The starting design is a 94-residue helical minibinder modelled against ZapA, a bacterial cell division protein.

Target: MSEKELSIKVNIANRIYPMKVKLKEEEGIRKAVNEINERIKQYEQSYAVKDKQDLLAMCALQFATEALSYQGKSLVDDVALQERLKVIEESITDNL

Starting binder: SLEERAKLSPEEREKLSKTLNGQIKDFNPSEVIVLIDRLLAMKISEEIKKQLRESKEKAIFAYIIGGKIHPSFVKGLVEIIIKIVEDLRLRLLQ

Residues below belong to the binder unless marked as the target's. Helices 2, 3 and 5 gather around the target's C-terminal helix. F27 and L35 cover target L85 and I88, while E31 and R38 form salt bridges with target R84 and E89. On helix 4, I64 meets target L61.

All structures and binding effects here are model predictions, not experimental findings. Each design is made from, and compared with, the best so far, called the reference.

## Design 1

Problem: E54, on helix 4, grazes target S46 and Y47. Is E54→I predicted to make a better binder?

Solution: No, it is predicted comparable. Isoleucine finds no steady partner, the pose shifts, and I64 leaves target L61.

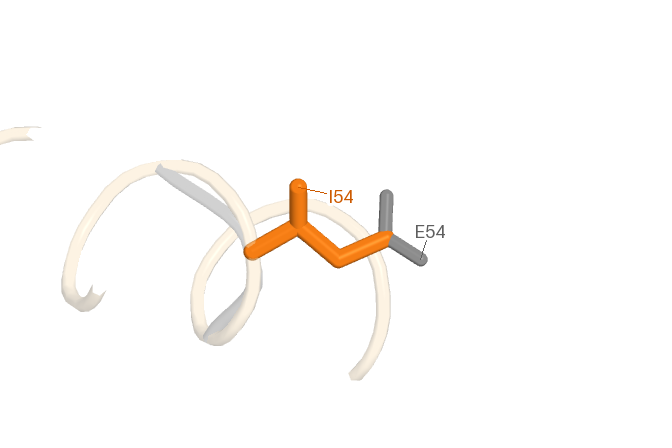
E54→I, with the old side chain gray and the new orange; target residues, otherwise blue, are too distant to draw. Only one of the repeated predictions is pictured each time, with dashes for its possible hydrogen bonds; only those that persist from model to model count as bonds in the text.

## Design 2

Problem: L16 (helix 2) touches target S91 and N95, and E54 grazes target S46 and Y47. R89 (helix 5) hydrogen-bonds to target N95's backbone and touches target L96. Does L16→F + E54→D + R89→Y reduce affinity?

Solution: Yes, predicted affinity falls. No reliable pose emerges, so contacts cannot explain the decline.

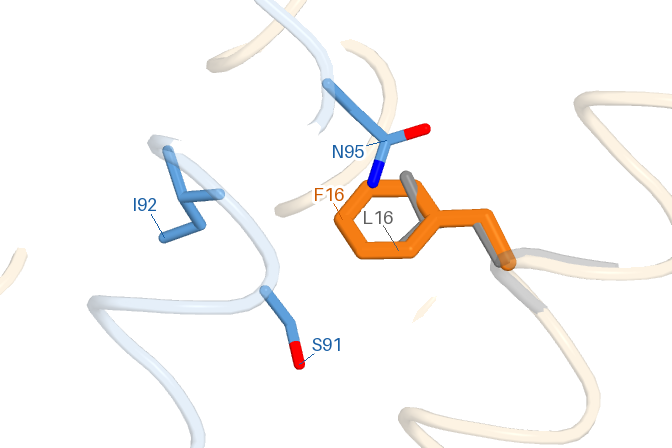
L16→F, overlaid on the earlier pose beside target S91, I92 and N95.

## Design 3

Problem: On helix 3, L35 covers target L85 and I88, and L39 brushes target I92. E54 grazes target S46 and Y47. Would dropping L35→I + L39→N + E54→I mean missing a better binder?

Solution: No, predicted binding declines, and the pose is uncertain. Since E54→I alone is neutral, disturbed hydrophobic packing on helix 3 is a plausible cause.

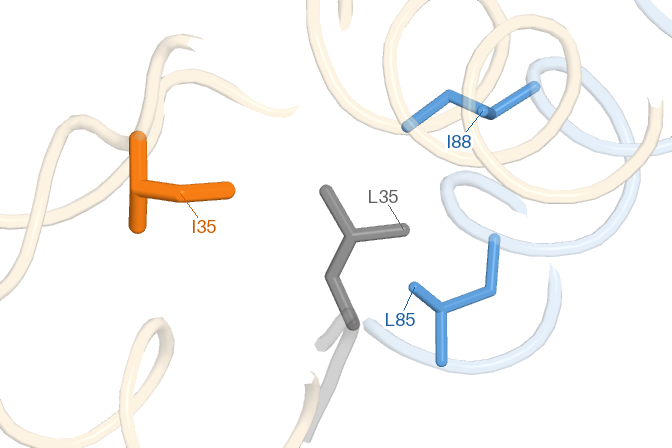
L35→I, overlaid on the earlier pose beside target L85 and I88.

## Design 4

Problem: R53, on helix 4, has no steady target contact. Does R53→H make the binder less sticky?

Solution: No, it is modelled as about equally sticky. Histidine finds no lasting partner either.

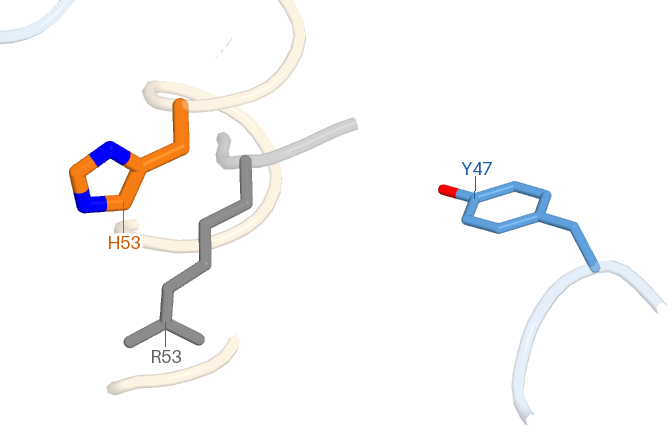
R53→H near target Y47.

## Design 5

Problem: I65, on helix 4, also lacks a steady partner. Is I65→K predicted to bind better?

Solution: Yes, it is predicted far better and becomes the reference. Lysine forms a salt bridge with target D54 and lies against target M58. Its charged tip and hydrocarbon stem probably suit this pairing of an acid with a hydrophobic neighbor.

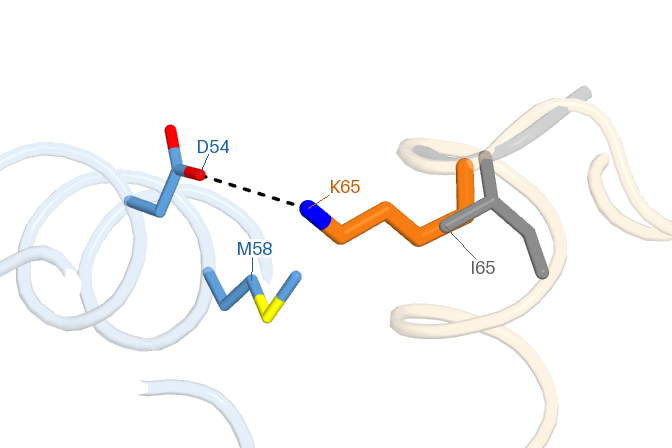
I65→K beside target D54 and M58.

## Design 6

Problem: L92, on helix 5, rests against target L96. Does L92→M reduce affinity?

Solution: No, predicted affinity holds steady. Methionine, similarly hydrophobic, keeps the contact.

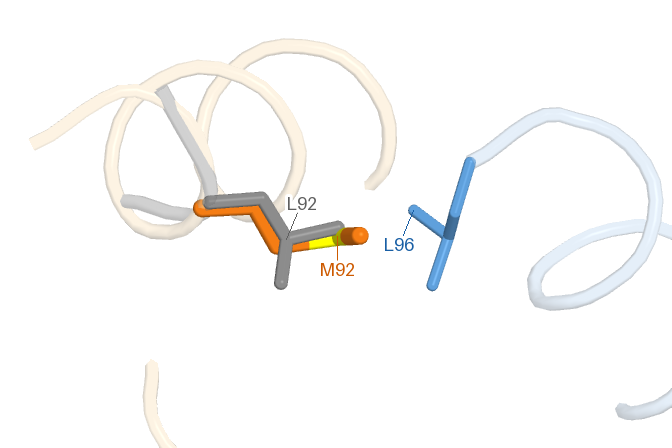
L92→M beside target L96.

## Design 7

Problem: D37, on helix 3, hydrogen-bonds to target T65 and touches target S69 and the like-charged target E66. Would discarding D37→W forfeit a better binder?

Solution: No, predicted binding declines. Tryptophan reaches target S69, K73, S74 and L75, but the hydrogen bond goes and contacts elsewhere rearrange. Its bulk may cost more than removing the repulsion gains.

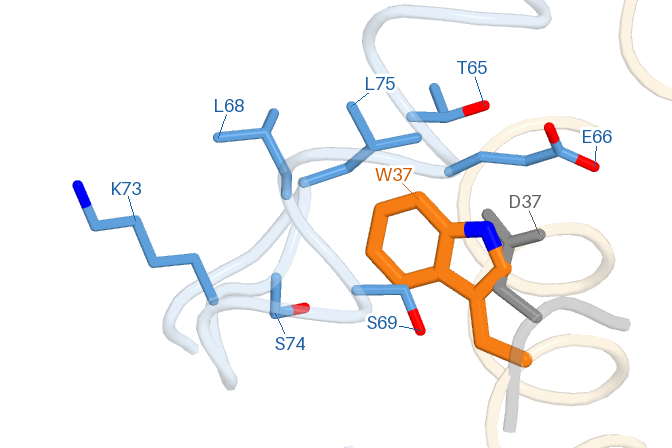
D37→W among target T65, E66, S69, K73, S74 and L75.

## Design 8

Problem: G22, on helix 2, skims target R84. Does G22→Y loosen the binder's hold?

Solution: No, the modelled hold is similar. Despite its large ring, tyrosine also only skims target R84.

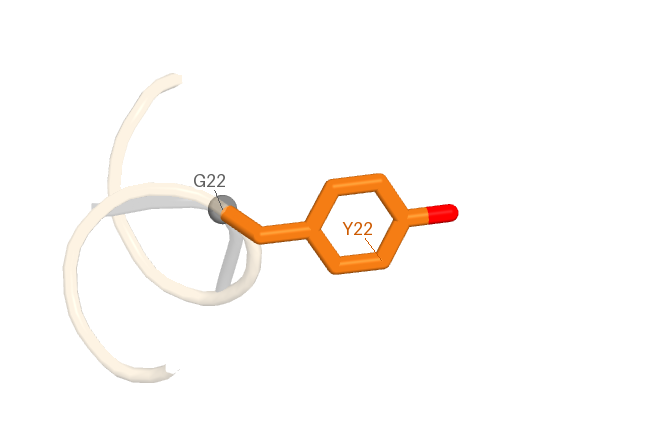
G22→Y, with no target residue close enough to draw.

## Design 9

Problem: E57, on helix 4, lies against target Q42, Y43 and Y47. Is E57→K predicted to be an improvement?

Solution: Yes, it is predicted better and is carried forward. Lysine hydrogen-bonds to target Q42 and stays against target Y43, while V34 gains target S74. Unlike glutamate, lysine can donate a hydrogen bond, which together with its long stem may explain the gain.

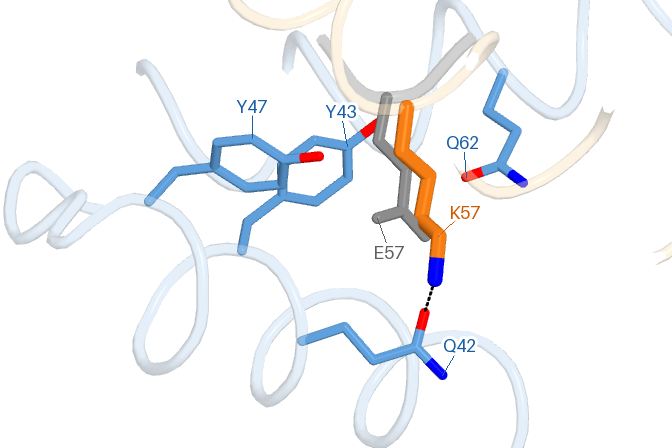
E57→K beside target Q42, Y43, Y47 and Q62.

## Design 10

Problem: M42, in a loop, leans on target I92. Does M42→I lower affinity?

Solution: No, computed affinity is about level. The shorter isoleucine scarcely reaches target I92, while K57 picks up target Y47. The loop contact seems dispensable.

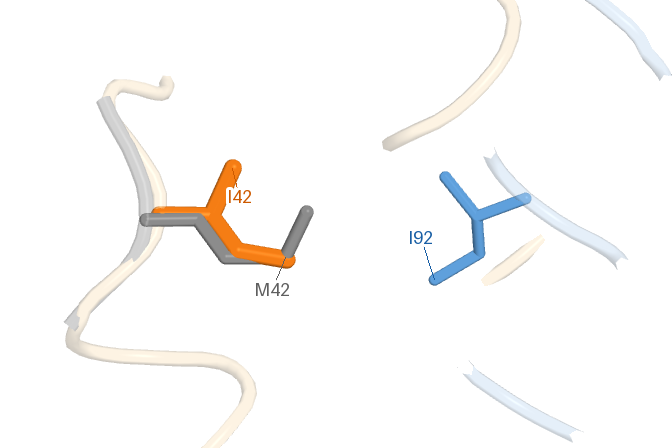
M42→I beside target I92.

## Design 11

Problem: D37 now touches only target S69. Would skipping D37→Y mean overlooking a better binder?

Solution: No, predicted binding weakens. Tyrosine keeps that contact and K56 gains a bond to target Q62's backbone, but V34 loses target S74. Again, a large aromatic seems unsuitable here.

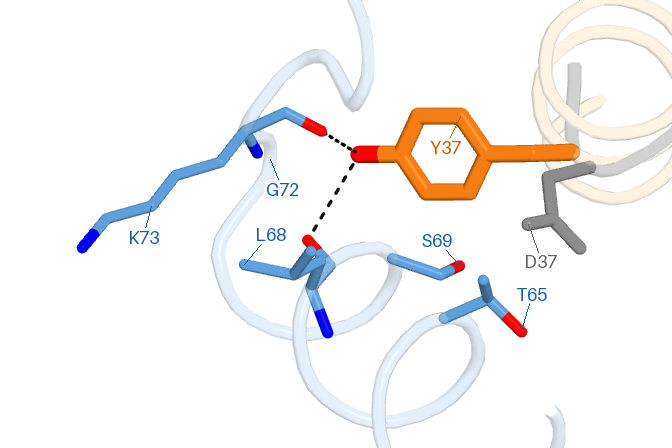
D37→Y near target T65, S69 and K73.

## Design 12

Problem: D37 touches target S69. On helix 4, K58 meets target Y47 through packing and a backbone hydrogen bond, and F61 nestles against target Y47, V49 and M58. Does D37→K + K58→M + F61→L make the binder less sticky?

Solution: Yes, it is predicted far less sticky. K37 merely grazes target K73, and neither new helix 4 residue holds a contact. Losing the ring's hydrophobic packing may matter, though no change is isolated.

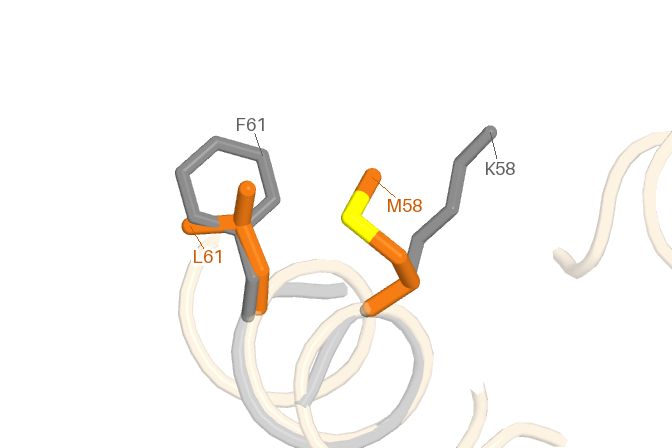
F61→L + K58→M, with no target residue close enough to draw.

## Design 13

Problem: L39 brushes target I92, K57 engages target Q42 and Y43, and K65 meets target D54 and M58. Is L39→Y + K57→N + K65→R predicted to bind better?

Solution: No, it is predicted far worse. Y39 rests on target I92, N57 hydrogen-bonds to target Q42, Y43 and Q62, and R65 keeps the salt bridge. However, R65 misses target M58 and F27 loses target I88. Lost packing may outweigh the added bonds, but the responsible change is unclear.

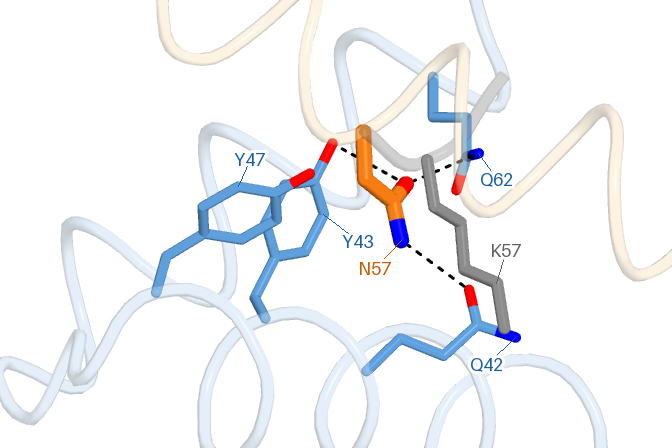
K57→N beside target Q42, Y43, Y47 and Q62.

## Design 14

Problem: I64 now sits against target D54, A57 and M58. Does I64→Q reduce affinity?

Solution: Yes, predicted affinity drops. Glutamine holds no steady contact, the pose shifts, and I33 and V34 lose contacts too. A polar amide probably suits this largely hydrophobic patch poorly.

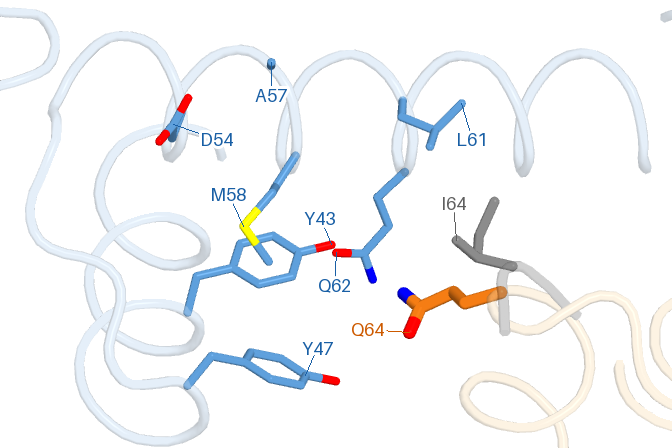
I64→Q near target D54, A57, M58 and L61.

## Design 15

Problem: R89 hydrogen-bonds to target N95's backbone and touches target L96. Would omitting R89→T sacrifice a better binder?

Solution: No, it is expected to bind about the same. Threonine only brushes both residues, suggesting that this hydrogen bond contributes little.

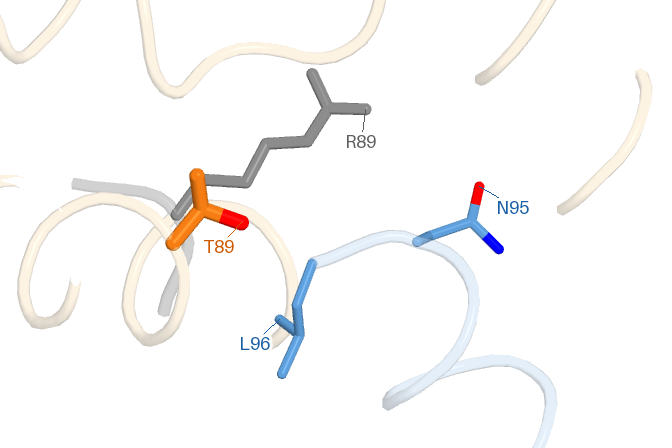
R89→T beside target N95 and L96.

## Design 16

Problem: I64 contacts target D54, A57 and M58, while A62 (helix 4) and V78 (helix 5) have no steady target partners. Does A62→L + I64→V + V78→A weaken the binder's grip?

Solution: No, the predicted grip tightens, and this becomes the reference. Valine stays hydrophobic and keeps target D54 and M58, while L62 and A78 remain off the interface. The contacts do not explain the gain.

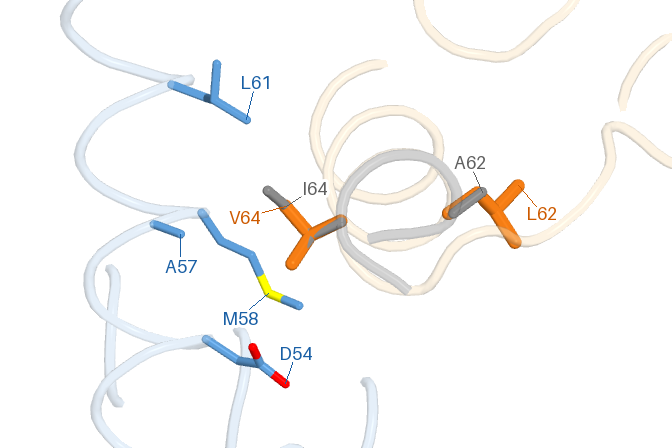
I64→V + A62→L, with target D54, A57, M58 and L61.

## Design 17

Problem: L8, in a loop, grazes target N95, K65 engages target D54 and M58, and L88 (helix 5) touches target L96. Is L8→A + K65→E + L88→I predicted to be better?

Solution: No, it is predicted far worse. The binder's I88 keeps its contact, but A8 and E65 have no steady partners. Replacing the salt bridge with a like charge is the likeliest cause, although the other changes may contribute.

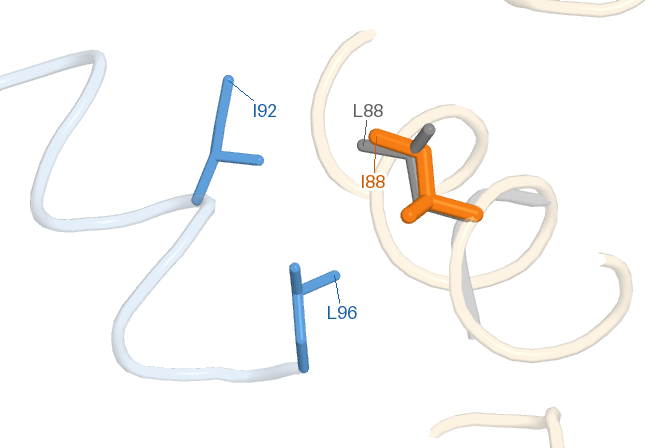
L88→I beside target I92 and L96.

## Design 18

Problem: On helix 4, K50 has no steady partner, K57 engages target Q42 and Y43, and K58 lies against target Y47. Does K50→A + K57→E + K58→G lower affinity?

Solution: Yes, computed affinity decreases. E57 gains a salt bridge with target R39 but loses the hydrogen bond to target Q42, and G58 offers target Y47 only a backbone bond. This fits the earlier preference for K57, without singling it out.

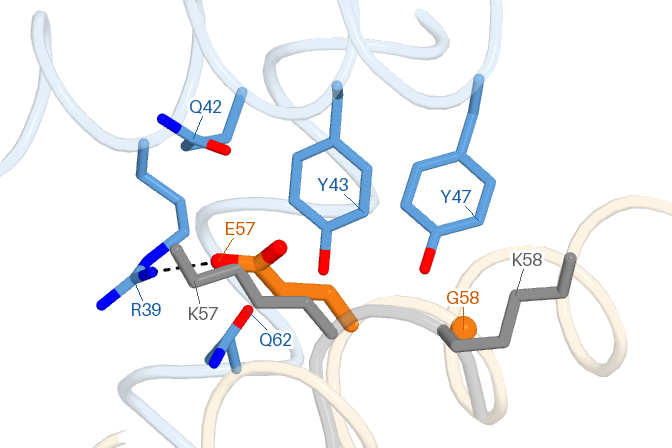
K57→E + K58→G near target R39, Q42, Y43 and Y47.

## Design 19

Problem: A41, on helix 3, makes no steady target contact. Would dropping A41→K mean missing a better binder?

Solution: No, predicted binding is about the same. Lysine touches target S69 and hydrogen-bonds to its backbone, perhaps too little to repay immobilizing a flexible side chain.

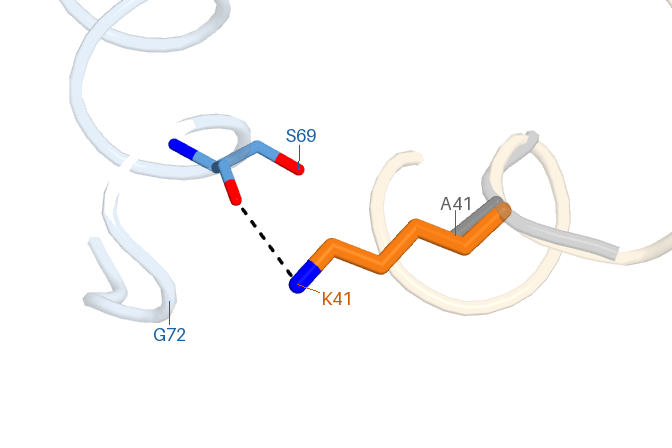
A41→K beside target S69 and G72.

## What the predictions favor

Design 16 is the best overall, predicted to bind far better than the start. It carries E57→K + A62→L + I64→V + I65→K + V78→A.

Final binder: SLEERAKLSPEEREKLSKTLNGQIKDFNPSEVIVLIDRLLAMKISEEIKKQLRESKKKAIFLYVKGGKIHPSFVKGLAEIIIKIVEDLRLRLLQ

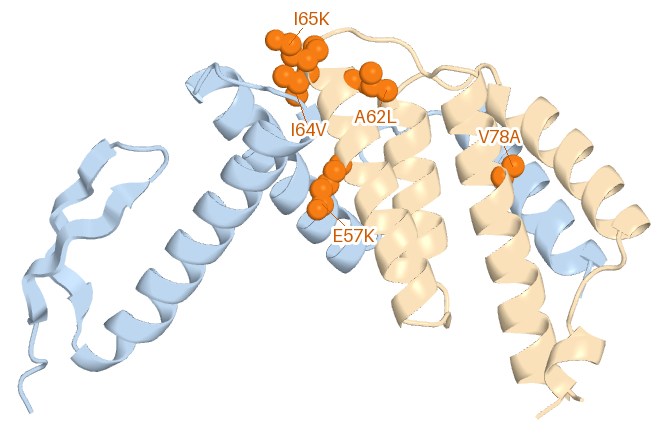
The final complex, with the target pale blue, the binder pale orange and the changed side chains as orange spheres.

The predictions favor a binder that covers two target surfaces. Along the target's C-terminal helix, hydrophobic F27, V34, L35, I81, V85, L88 and L92 supply the packing, flanked by salt bridges from E31 and R38. Nearby binder positions 22, 42, 89 and 92 tolerate the single changes tried.

On helix 4, the clearest preference is lysine at 65, meeting target D54 and M58, followed by lysine at 57, bonding to target Q42. Position 64 favors a branched hydrophobic residue. F61 and K58, against target Y47, look worth keeping, though that evidence comes from combined changes.

The predictions disfavor large aromatics at binder position 37, glutamine at 64 and probably an acid at 65. Extra polar contacts alone do not ensure better predicted binding, especially when existing packing is lost.